Scientist: The target is leucyl/phenylalanyl-tRNA--protein transferase from the Bacteroidota/Chlorobiota group.

Target sequence: MNENTFYELTPMQVLNGYINGIFPMGNKDGSINWFEANPRAILPLDKPLNINRSLKQVINKNTFEVRINENFSKVIHECANRDTTWINKLIIDAYTQLHVMGYAHSVESYFEEELVGGLYGVAINGSFFGESMFHHKSYASKVAVVKMYEILTKNNFLLLDIQMLTDVFESFGAVHITKNKYLKKLEEALQVKCSFKL

Starting minibinder: NLIVRLILPTPNGYATLEYDVDTEEWRLIIHRKDGDKETVLIVDDDDDDDDDDDDDDEEVKELFKEGKEIIMEFLEYKEDMFDDD

The two are predicted to dock like this:
């Protein structure tokens, strides 16, 4: 219907987009468009993560059990379950296929064996592209962010891209960097093979 | 300045619509390929008039209208990206 939008999104198109510094977002009509932001938001992996006192207490009490890749489908659907969302059917289908291919990952926070928060993203070599998160219980998504950071640093990732700066990620220490600096970091990260694993 | 760029497919190529969030200014860049010929048209929304006699004027108006809606919806979603508590 709309001539100025895309009605196809394949896993390879997503990967090629990230490699070129662009990212897709879903439209209400079920199509997608590609975006770029300058400056770009990242969470530094060579500095300590800012964790406030209340979150540290939640982590130290082991209030949530964190698992990875056990329920990617439920994570992305929960992230999409909002009155207004950019995560439409094209997005869900492409990223679910990326999960099957081993590129997309979920970090899942459980409370009493129920999934109560989490996030998903895409790993390409030494880069991780954070996509979205959800929670049903306070701190559940933030615990997932801390675990994601731990996984990325343990496995020597070089870049954690979050595209646009948000208050939550700013509180963790996320910053803007210029497009040129972002693309240099991305090129370096793509030369390093990393695995998103515990 | 925070610049959001949107990629718009077109029948003969593609366009990018740039929005400067800080100045609220728009710029459209249209890339066309016709056989071996490639052309680039750059249009600033606030310094151009709408009485261009070229067929591209109607495409330009449509790209601005649709692209602005897409970017503004994207910026609304920004508040929901990684939102928590």
């Amino acid at each position: 219907m709309n001539e100025n939008t895309f009605y196809e999104l394949t896993p390879m198109q997503v990967l090629n987009g990230y490699i070129n510094g662009i990212f897709p977002m879903g439209n209400k009509d079920g199509s997608i468009n590609w975006f770029e932001a300058n400056p770009r938001a990242i969470l530094p992996l060579d500095k300590p993560l800012n964790i406030n006192r209340s979150l540290k207490q939640v982590i130290n009490k082991n209030t949530f059990e964190v698992r990875i890749n056990e329920n990617f489908s439920k994570v992305i659907h929960e992230c999409a379950n909002r009155d207004t969302t950019w995560i439409n059917k094209l997005i869900i289908d492409a990223y679910t296929q990326l999960h099957v291919m081993g590129y997309a990952h979920s970090v899942e926070s459980y409370f009493e064996e129920e999934l109560v928060g989490g996030l998903y993203g895409v790993a390409i070599n030494g880069s991780f592209f954070g996509e979205s998160m959800f929670h049903h219980k306070s701190y559940a998504s933030k615990v997932a962010v801390v675990k994601m950071y731990e996984i990325l640093t343990k496995n020597n990732f070089l870049l954690l891209d979050i595209q646009m700066l948000t208050d939550v990620f700013e509180s963790f220490g996320a910053v803007h960097i210029t497009k040129n600096k972002y693309l240099k970091k991305l090129e370096e990260a793509l030369q390093v093979k990393c695995s998103f694993k515990l | 300045n925070l610049i959001v760029r949107l990629i718009l497919p077109t029948p003969n190529g593609y366009a990018t619509l740039e929005y400067d969030v800080d100045t609220e200014e728009w710029r459209l860049i249209i890339h066309r390929k016709d056989g071996d010929k490639e052309t680039v048209l750059i249009v600033d929304d606030d310094d151009d008039d709408d009485d261009d006699d070229d067929d591209d004027d109607e495409e330009v108006k449509e790209l601005f209208k649709e692209g602005k809606e897409i970017i503004m919806e994207f910026l609304e979603y920004k508040e929901d990206m990684f939102d928590d508590d």

Colleague: All structures and outcomes here are computed predictions of the interface, with no experiments behind them.

Scientist: Tighter or looser binding after I3V+D84E+D85N?

Colleague: Neither, really, in the prediction, so the starting design remains our reference. Binder position 3 hydrogen-bonds to target Asn38 through its backbone, which valine does equally well. In the binder's tail, Glu84 keeps the hydrogen bond to target Ser141 but loses the one to His135, and Asn85 gives up the salt bridge to target Lys142. That charge pair seems dispensable.

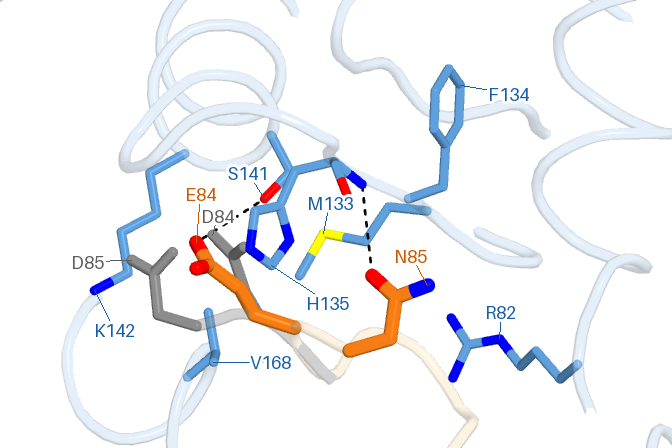
D84E+D85N near target His135, Ser141 and Lys142, with old side chains gray, new ones orange and target residues blue. In every panel, a dashed line is a polar contact in that particular model; some don't hold up in repeat predictions, and the text doesn't count them.

Scientist: Can you tell me whether M81A+F82M+D85N improves or worsens binding?

Colleague: Neither; it's predicted to be neutral, and the reference stays. Shortening the binder's Met81 removes its packing on target Trp86, and Asn85 again loses the salt bridge. Met82 retains the phenylalanine's contacts with target Ser132, Met133 and Phe169, so a flexible hydrophobic chain can apparently replace the ring.

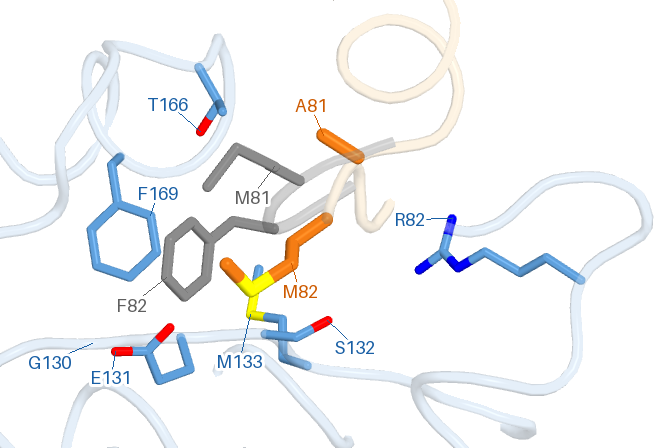
F82M+M81A near target Arg82, Ser132, Met133 and Phe169.

Scientist: Is the V4N+L6Y+D85H variant worth pursuing?

Colleague: No, it's predicted to bind far worse. It has no reliable pose, so I can't describe new contacts. In the reference, the binder's first strand carries Val4 close to target Phe35 and Leu6 against Asn33 and Phe35. Polar or bulkier groups may suit that spot poorly, but I can't separate them from the tail mutation.

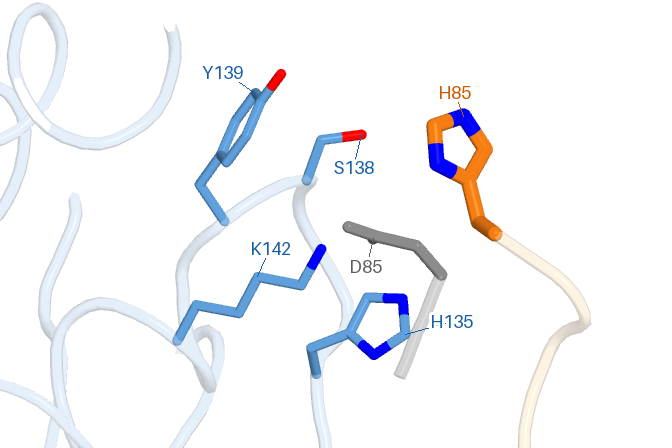
D85H, overlaid on the reference pose, near target His135 and Lys142.

Scientist: Tighter or looser after R5Q+I70F+K78R?

Colleague: Much looser, by prediction. Binder Gln5 trades a salt bridge with target Glu36 for a hydrogen bond to Lys179. In the binder's helix, Phe70 leaves target Phe35 and touches Thr5 and Asn27, while Arg78 rests on target Met164 as the lysine did. The lost charge pair or an oversized ring could be responsible.

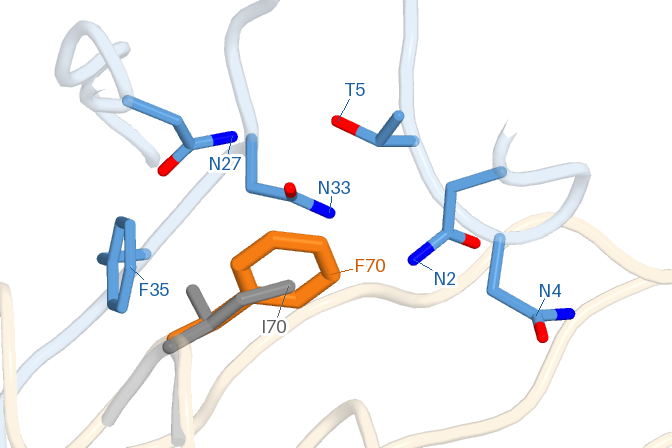
I70F among target Thr5, Asn27, Asn33 and Phe35.

Scientist: Does E73F+F82M+D83N improve or worsen binding?

Colleague: Improves it, in the model, and this becomes the reference. Binder Phe73 sacrifices a salt bridge to target Lys28 but lies against Asn27, Lys28 and Thr84. Met82 now reaches target Gly130 and Ile162, with a backbone hydrogen bond to Thr166, where Asn83 also settles. Binder Asp80 gains a salt bridge to target Arg82. Broader packing plausibly helps, though F82M brought no gain in its earlier combination.

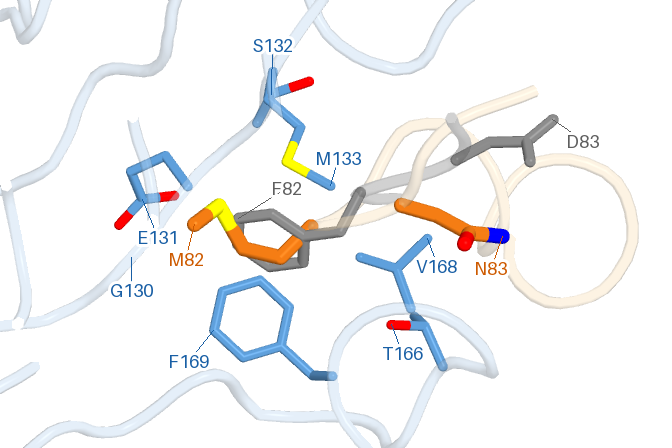
F82M+D83N near target Gly130, Ser132, Thr166 and Phe169.

Scientist: Is I7A+F73L+Y77F worth pursuing?

Colleague: No, predicted binding is far worse. Binder Ala7 keeps its backbone pairing with target Trp34 but loses the side-chain packing on Ile22 and Trp34. Leu73 finds no stable partner, and binder Pro9 lets go of target Asn4. Phe77 actually adds contacts with target Thr85 and Trp86, so I suspect the two smaller side chains.

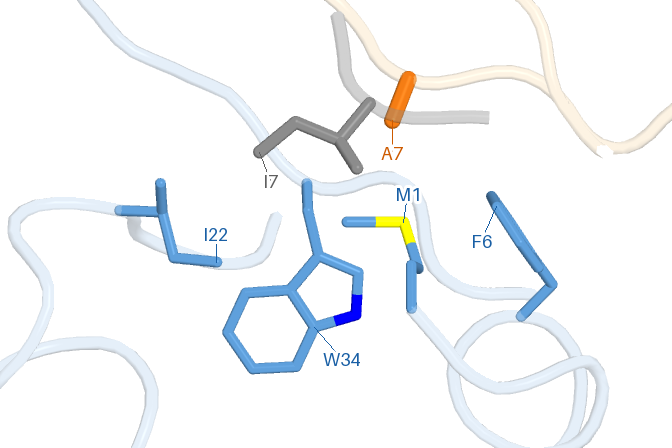
I7A near target Phe6, Ile22 and Trp34.

Scientist: Tighter or looser with I7F+Y77A+D85N?

Colleague: Tighter, as modelled, so it's the new reference. Binder Phe7 keeps target Ile22 and Trp34 and extends to Phe35 and Glu36, suggesting that this largely hydrophobic patch has room for a ring. Ala77 touches target Trp86 instead of Thr84, and binder Glu76 now hydrogen-bonds to that threonine. Position 85 only grazes the target before and after. Either of the first two mutations could supply the gain.

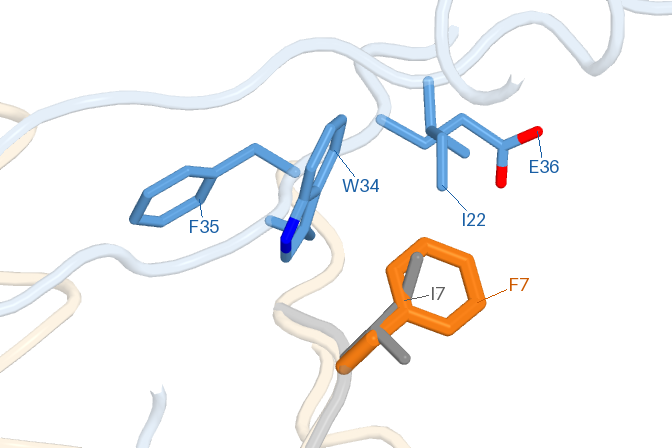
I7F beside target Ile22, Trp34, Phe35 and Glu36.

Scientist: Can you tell me whether L2F+F7Y+N83L improves or worsens binding to the target?

Colleague: Worsens it, according to the prediction. Binder Phe2 adds contacts with target Ala37, Pro39 and His176, and Tyr7 gains a hydrogen bond to target Glu36 while leaving Phe35. But Leu83 comes away from target Thr166, and the binder's Glu76–Thr84 and Asp80–Arg82 links to the target disappear. Those losses may outweigh the additions.

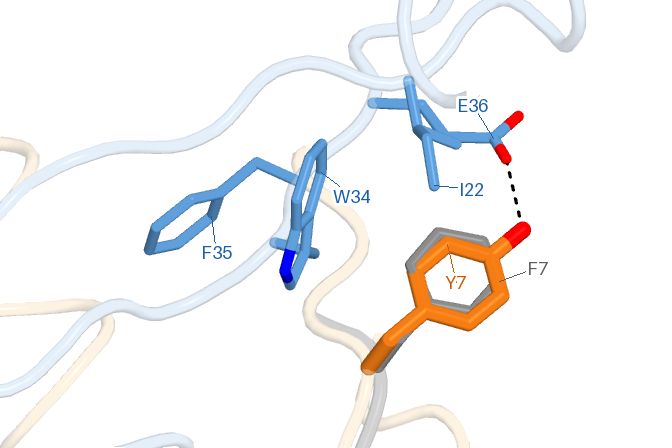
F7Y beside target Ile22, Trp34, Phe35 and Glu36.

Scientist: Is N1S+L6A+K78F worth pursuing?

Colleague: Not for binding; it's predicted to be about unchanged, so we keep the reference. Binder position 1 hardly meets the target either way. Ala6 loses target Asn33 but still touches Phe35, and Phe78 takes the lysine's place on target Met164. Neither leucine's full length nor lysine's charge appears essential.

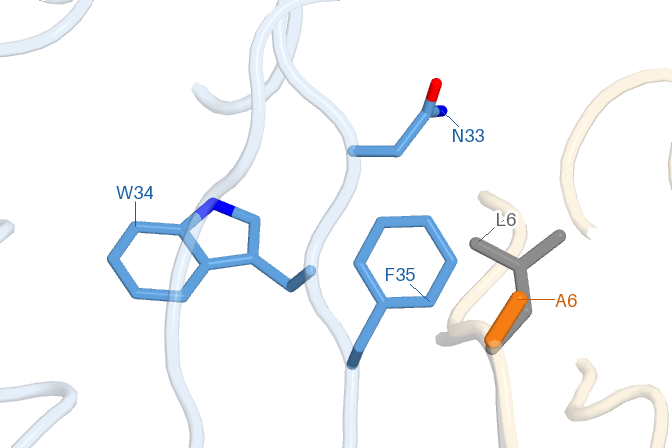
L6A next to target Asn33, Trp34 and Phe35.

Scientist: Tighter or looser after N1D+L6G+F73L?

Colleague: Far looser in the prediction, and the pose shifts. Binder Asp1 stays peripheral, Gly6 only brushes target Phe35, and Leu73 keeps target Thr84 but loses Asn27 and Lys28. Binder Phe7 also leaves target Ile22. Glycine may make the strand too flexible, although both variants containing F73L fare badly.

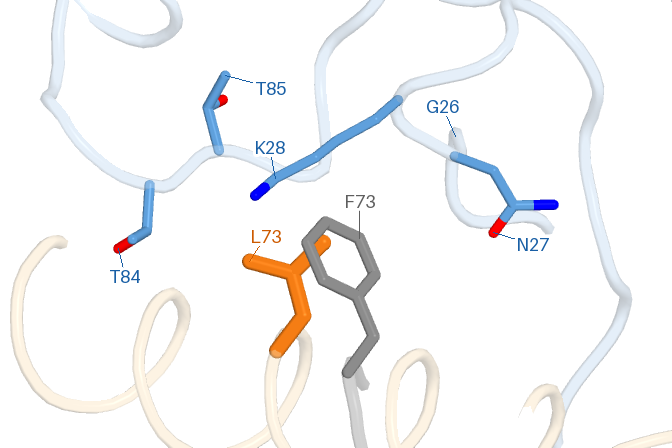
F73L near target Asn27, Lys28 and Thr84.

Scientist: Can you tell me whether N1K+E66V+N83S improves or worsens binding?

Colleague: Neither; the model has it about level, and the reference holds. Binder positions 1 and 66 remain at the fringe of the interface. Ser83 preserves the asparagine's contact with target Thr166, which leucine lost, so a small polar residue seems sufficient there.

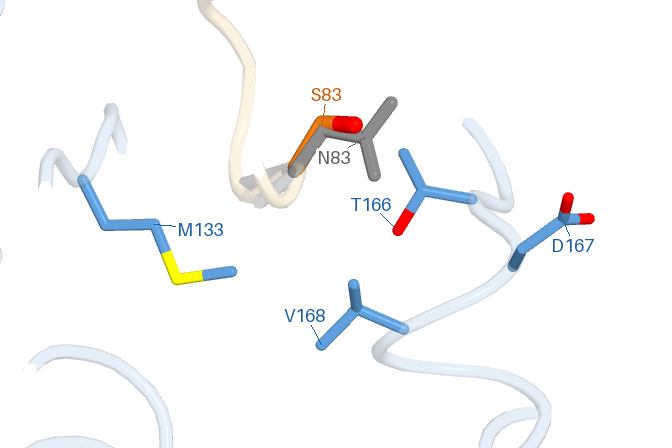
N83S near target Met133, Thr166 and Val168.

Scientist: Is I3Q+F7S+M82H worth pursuing?

Colleague: No, it's expected to bind far worse. Binder Gln3 keeps the backbone bond to target Asn38. Ser7 also stays paired, but loses all the ring's packing, including target Ile22 and Trp34. His82 touches target Thr166 and Phe169 without reaching Gly130, Ser132 or Ile162. Two hydrophobic anchors turn polar together, and either could account for the drop.

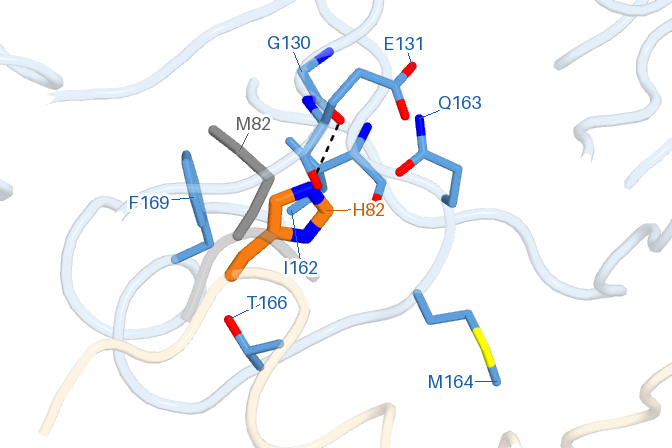
M82H near target Gly130, Ile162, Thr166 and Phe169.

Scientist: Tighter or looser with N1L+I3F+F73D?

Colleague: Much looser, the prediction says. Binder Leu1 remains marginal, and Phe3 adds packing on target Asn38. Asp73, though, has no lasting contact where the ring covered target Asn27, Lys28 and Thr84, and binder Glu76 loses its hydrogen bond. Aspartate is probably too short to replace the ring or to reach target Lys28 as the original glutamate did.

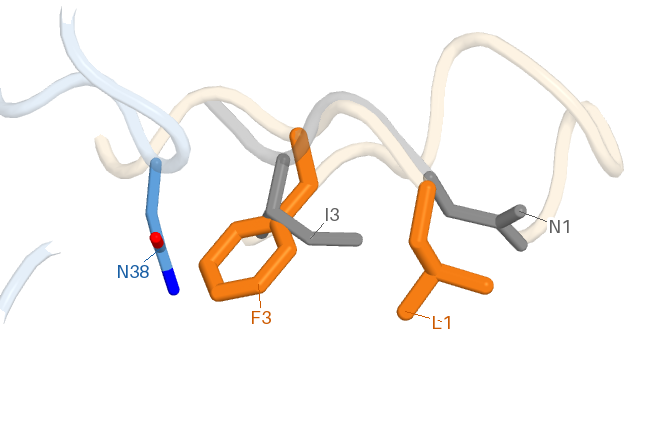
I3F+N1L near target Asn38.

Scientist: Does V4W+R5V+E76S improve or worsen binding?

Colleague: Worsens it, as modelled. Binder Trp4 spreads from target Phe35 onto Met25 and Met164, while binder Phe74 loses target Phe23 and Met164, as though crowded out. Val5 can't form the salt bridge with target Glu36, and Ser76 no longer holds target Thr84. Any of the three could contribute.

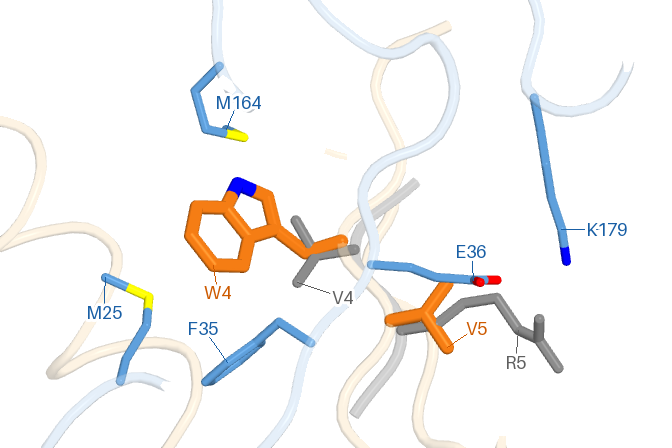
R5V+V4W near target Met25, Phe35, Glu36 and Met164.

Scientist: Is F7N+E76Y+D80W worth pursuing?

Colleague: No, its predicted binding is far weaker. Binder Asn7 retains only the backbone pairing with target Trp34, and Tyr76 touches target Thr84 without hydrogen-bonding. Asp80 had a salt bridge to target Arg82, hydrogen bonds to Thr85 and Ser132, and packing on Trp86; tryptophan merely skims Arg82. This polar niche seems to suit a compact acid, though the loss at position 7 confounds the comparison.

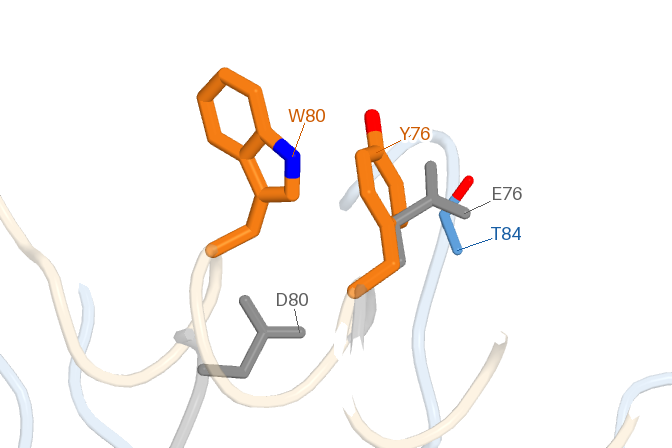
D80W+E76Y near target Thr84, with the reference binder overlaid on the new pose.

Scientist: Tighter or looser after R5M+L6F+I70Y?

Colleague: Far looser, by prediction. Binder Met5 loses the salt bridge to target Glu36, while Phe6 keeps the leucine's partners. Tyr70 leaves target Phe35 for Thr5 and Asn27, and hydrogen-bonds to Asp29. Binder Phe7 loses some packing too. This echoes the I70F variant, but both also remove binder Arg5, so the cause stays ambiguous.

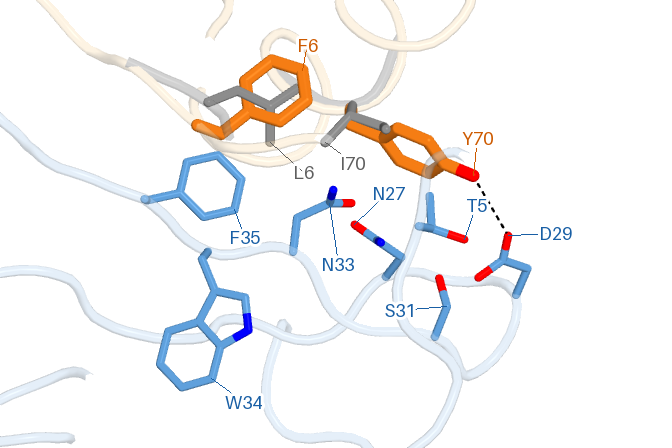
I70Y+L6F near target Asn27, Asp29, Asn33 and Phe35.

Scientist: Does I3L+P9A+D80E help or hurt binding?

Colleague: Hurts it, in the model. Binder Leu3 keeps its backbone bond, but Ala9 loses proline's backbone hydrogen bond to target Asn4 and its packing on Asn4 and Phe6. Glu80 has aspartate's charge yet loses the salt bridge to target Arg82 and both hydrogen bonds. Length may matter as well as charge there, though P9A could share the blame.

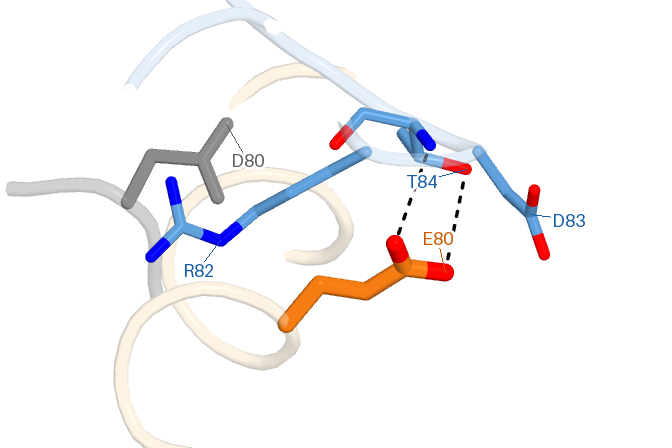
D80E near target Arg82, Asp83 and Thr84, with the reference binder overlaid on the new pose.

Scientist: Is N1S+I71M+M81A worth pursuing?

Colleague: Not for binding; the prediction is essentially unchanged. Binder positions 1 and 71 stay marginal. Ala81 gives up packing on target Phe23, Met25, Trp86, Gln163 and Met164, and gains a backbone hydrogen bond to Arg82. The contacts don't explain why that costs so little, but the earlier M81A variant is neutral too.

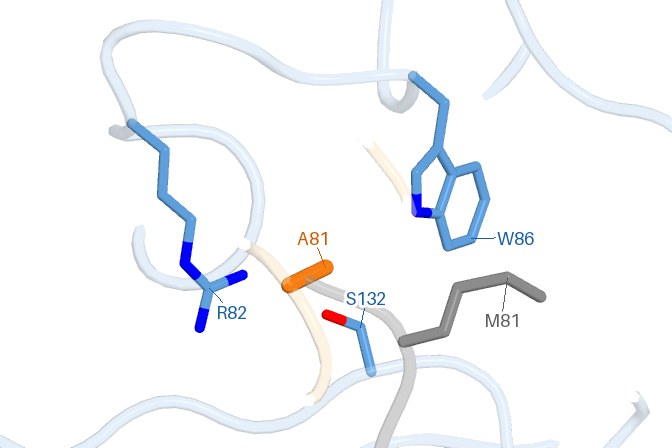
M81A near target Arg82, Trp86 and Ser132, with the reference binder overlaid on the new pose.

Scientist: Which design comes out best overall?

Colleague: The current reference, which carries E73F+F82M+D83N and I7F+Y77A+D85N. Its modelled interface is confident, and it's predicted to bind better than the start.

Final minibinder: NLIVRLFLPTPNGYATLEYDVDTEEWRLIIHRKDGDKETVLIVDDDDDDDDDDDDDDEEVKELFKEGKEIIMFFLEAKEDMMNDN

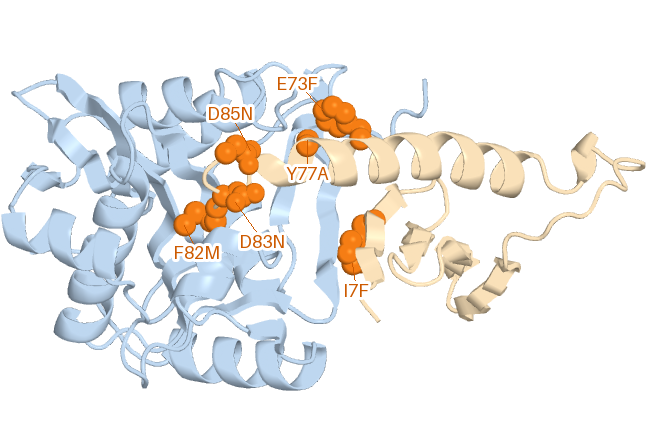
The final complex, with the target pale blue, the binder pale orange and side chains that differ from the start as orange spheres.

Scientist: So what does this target want from a binder?

Colleague: The predictions favor a strand whose backbone pairs with target Trp34, Glu36 and Asn38 through binder positions 7, 5 and 3. They favor a large hydrophobic residue at 7, with phenylalanine over target Ile22 and Trp34, along with arginine at 5 facing target Glu36 and proline at 9 against target Asn4 and Phe6.

In the binder's helix, they favor Ile70 and Phe74 on target Phe35, Phe73 across target Asn27, Lys28 and Thr84, and a small residue at 77. Glu76 and Asp80 supply polar links to target Thr84 and Arg82. The tail does best with a hydrophobic Met82 by target Ile162 and Phe169, followed by a small polar residue. Binder positions 1, 66, 71, 78, 81 and 85 tolerate at least some substitution.

The predictions argue against small or polar residues at binder position 7, leucine or aspartate at 73, rings at 70, glycine at 6, and replacing Arg5 or Asp80. Because every variant combines mutations, these preferences are inferences, best supported where a pattern repeats, as at positions 7 and 73.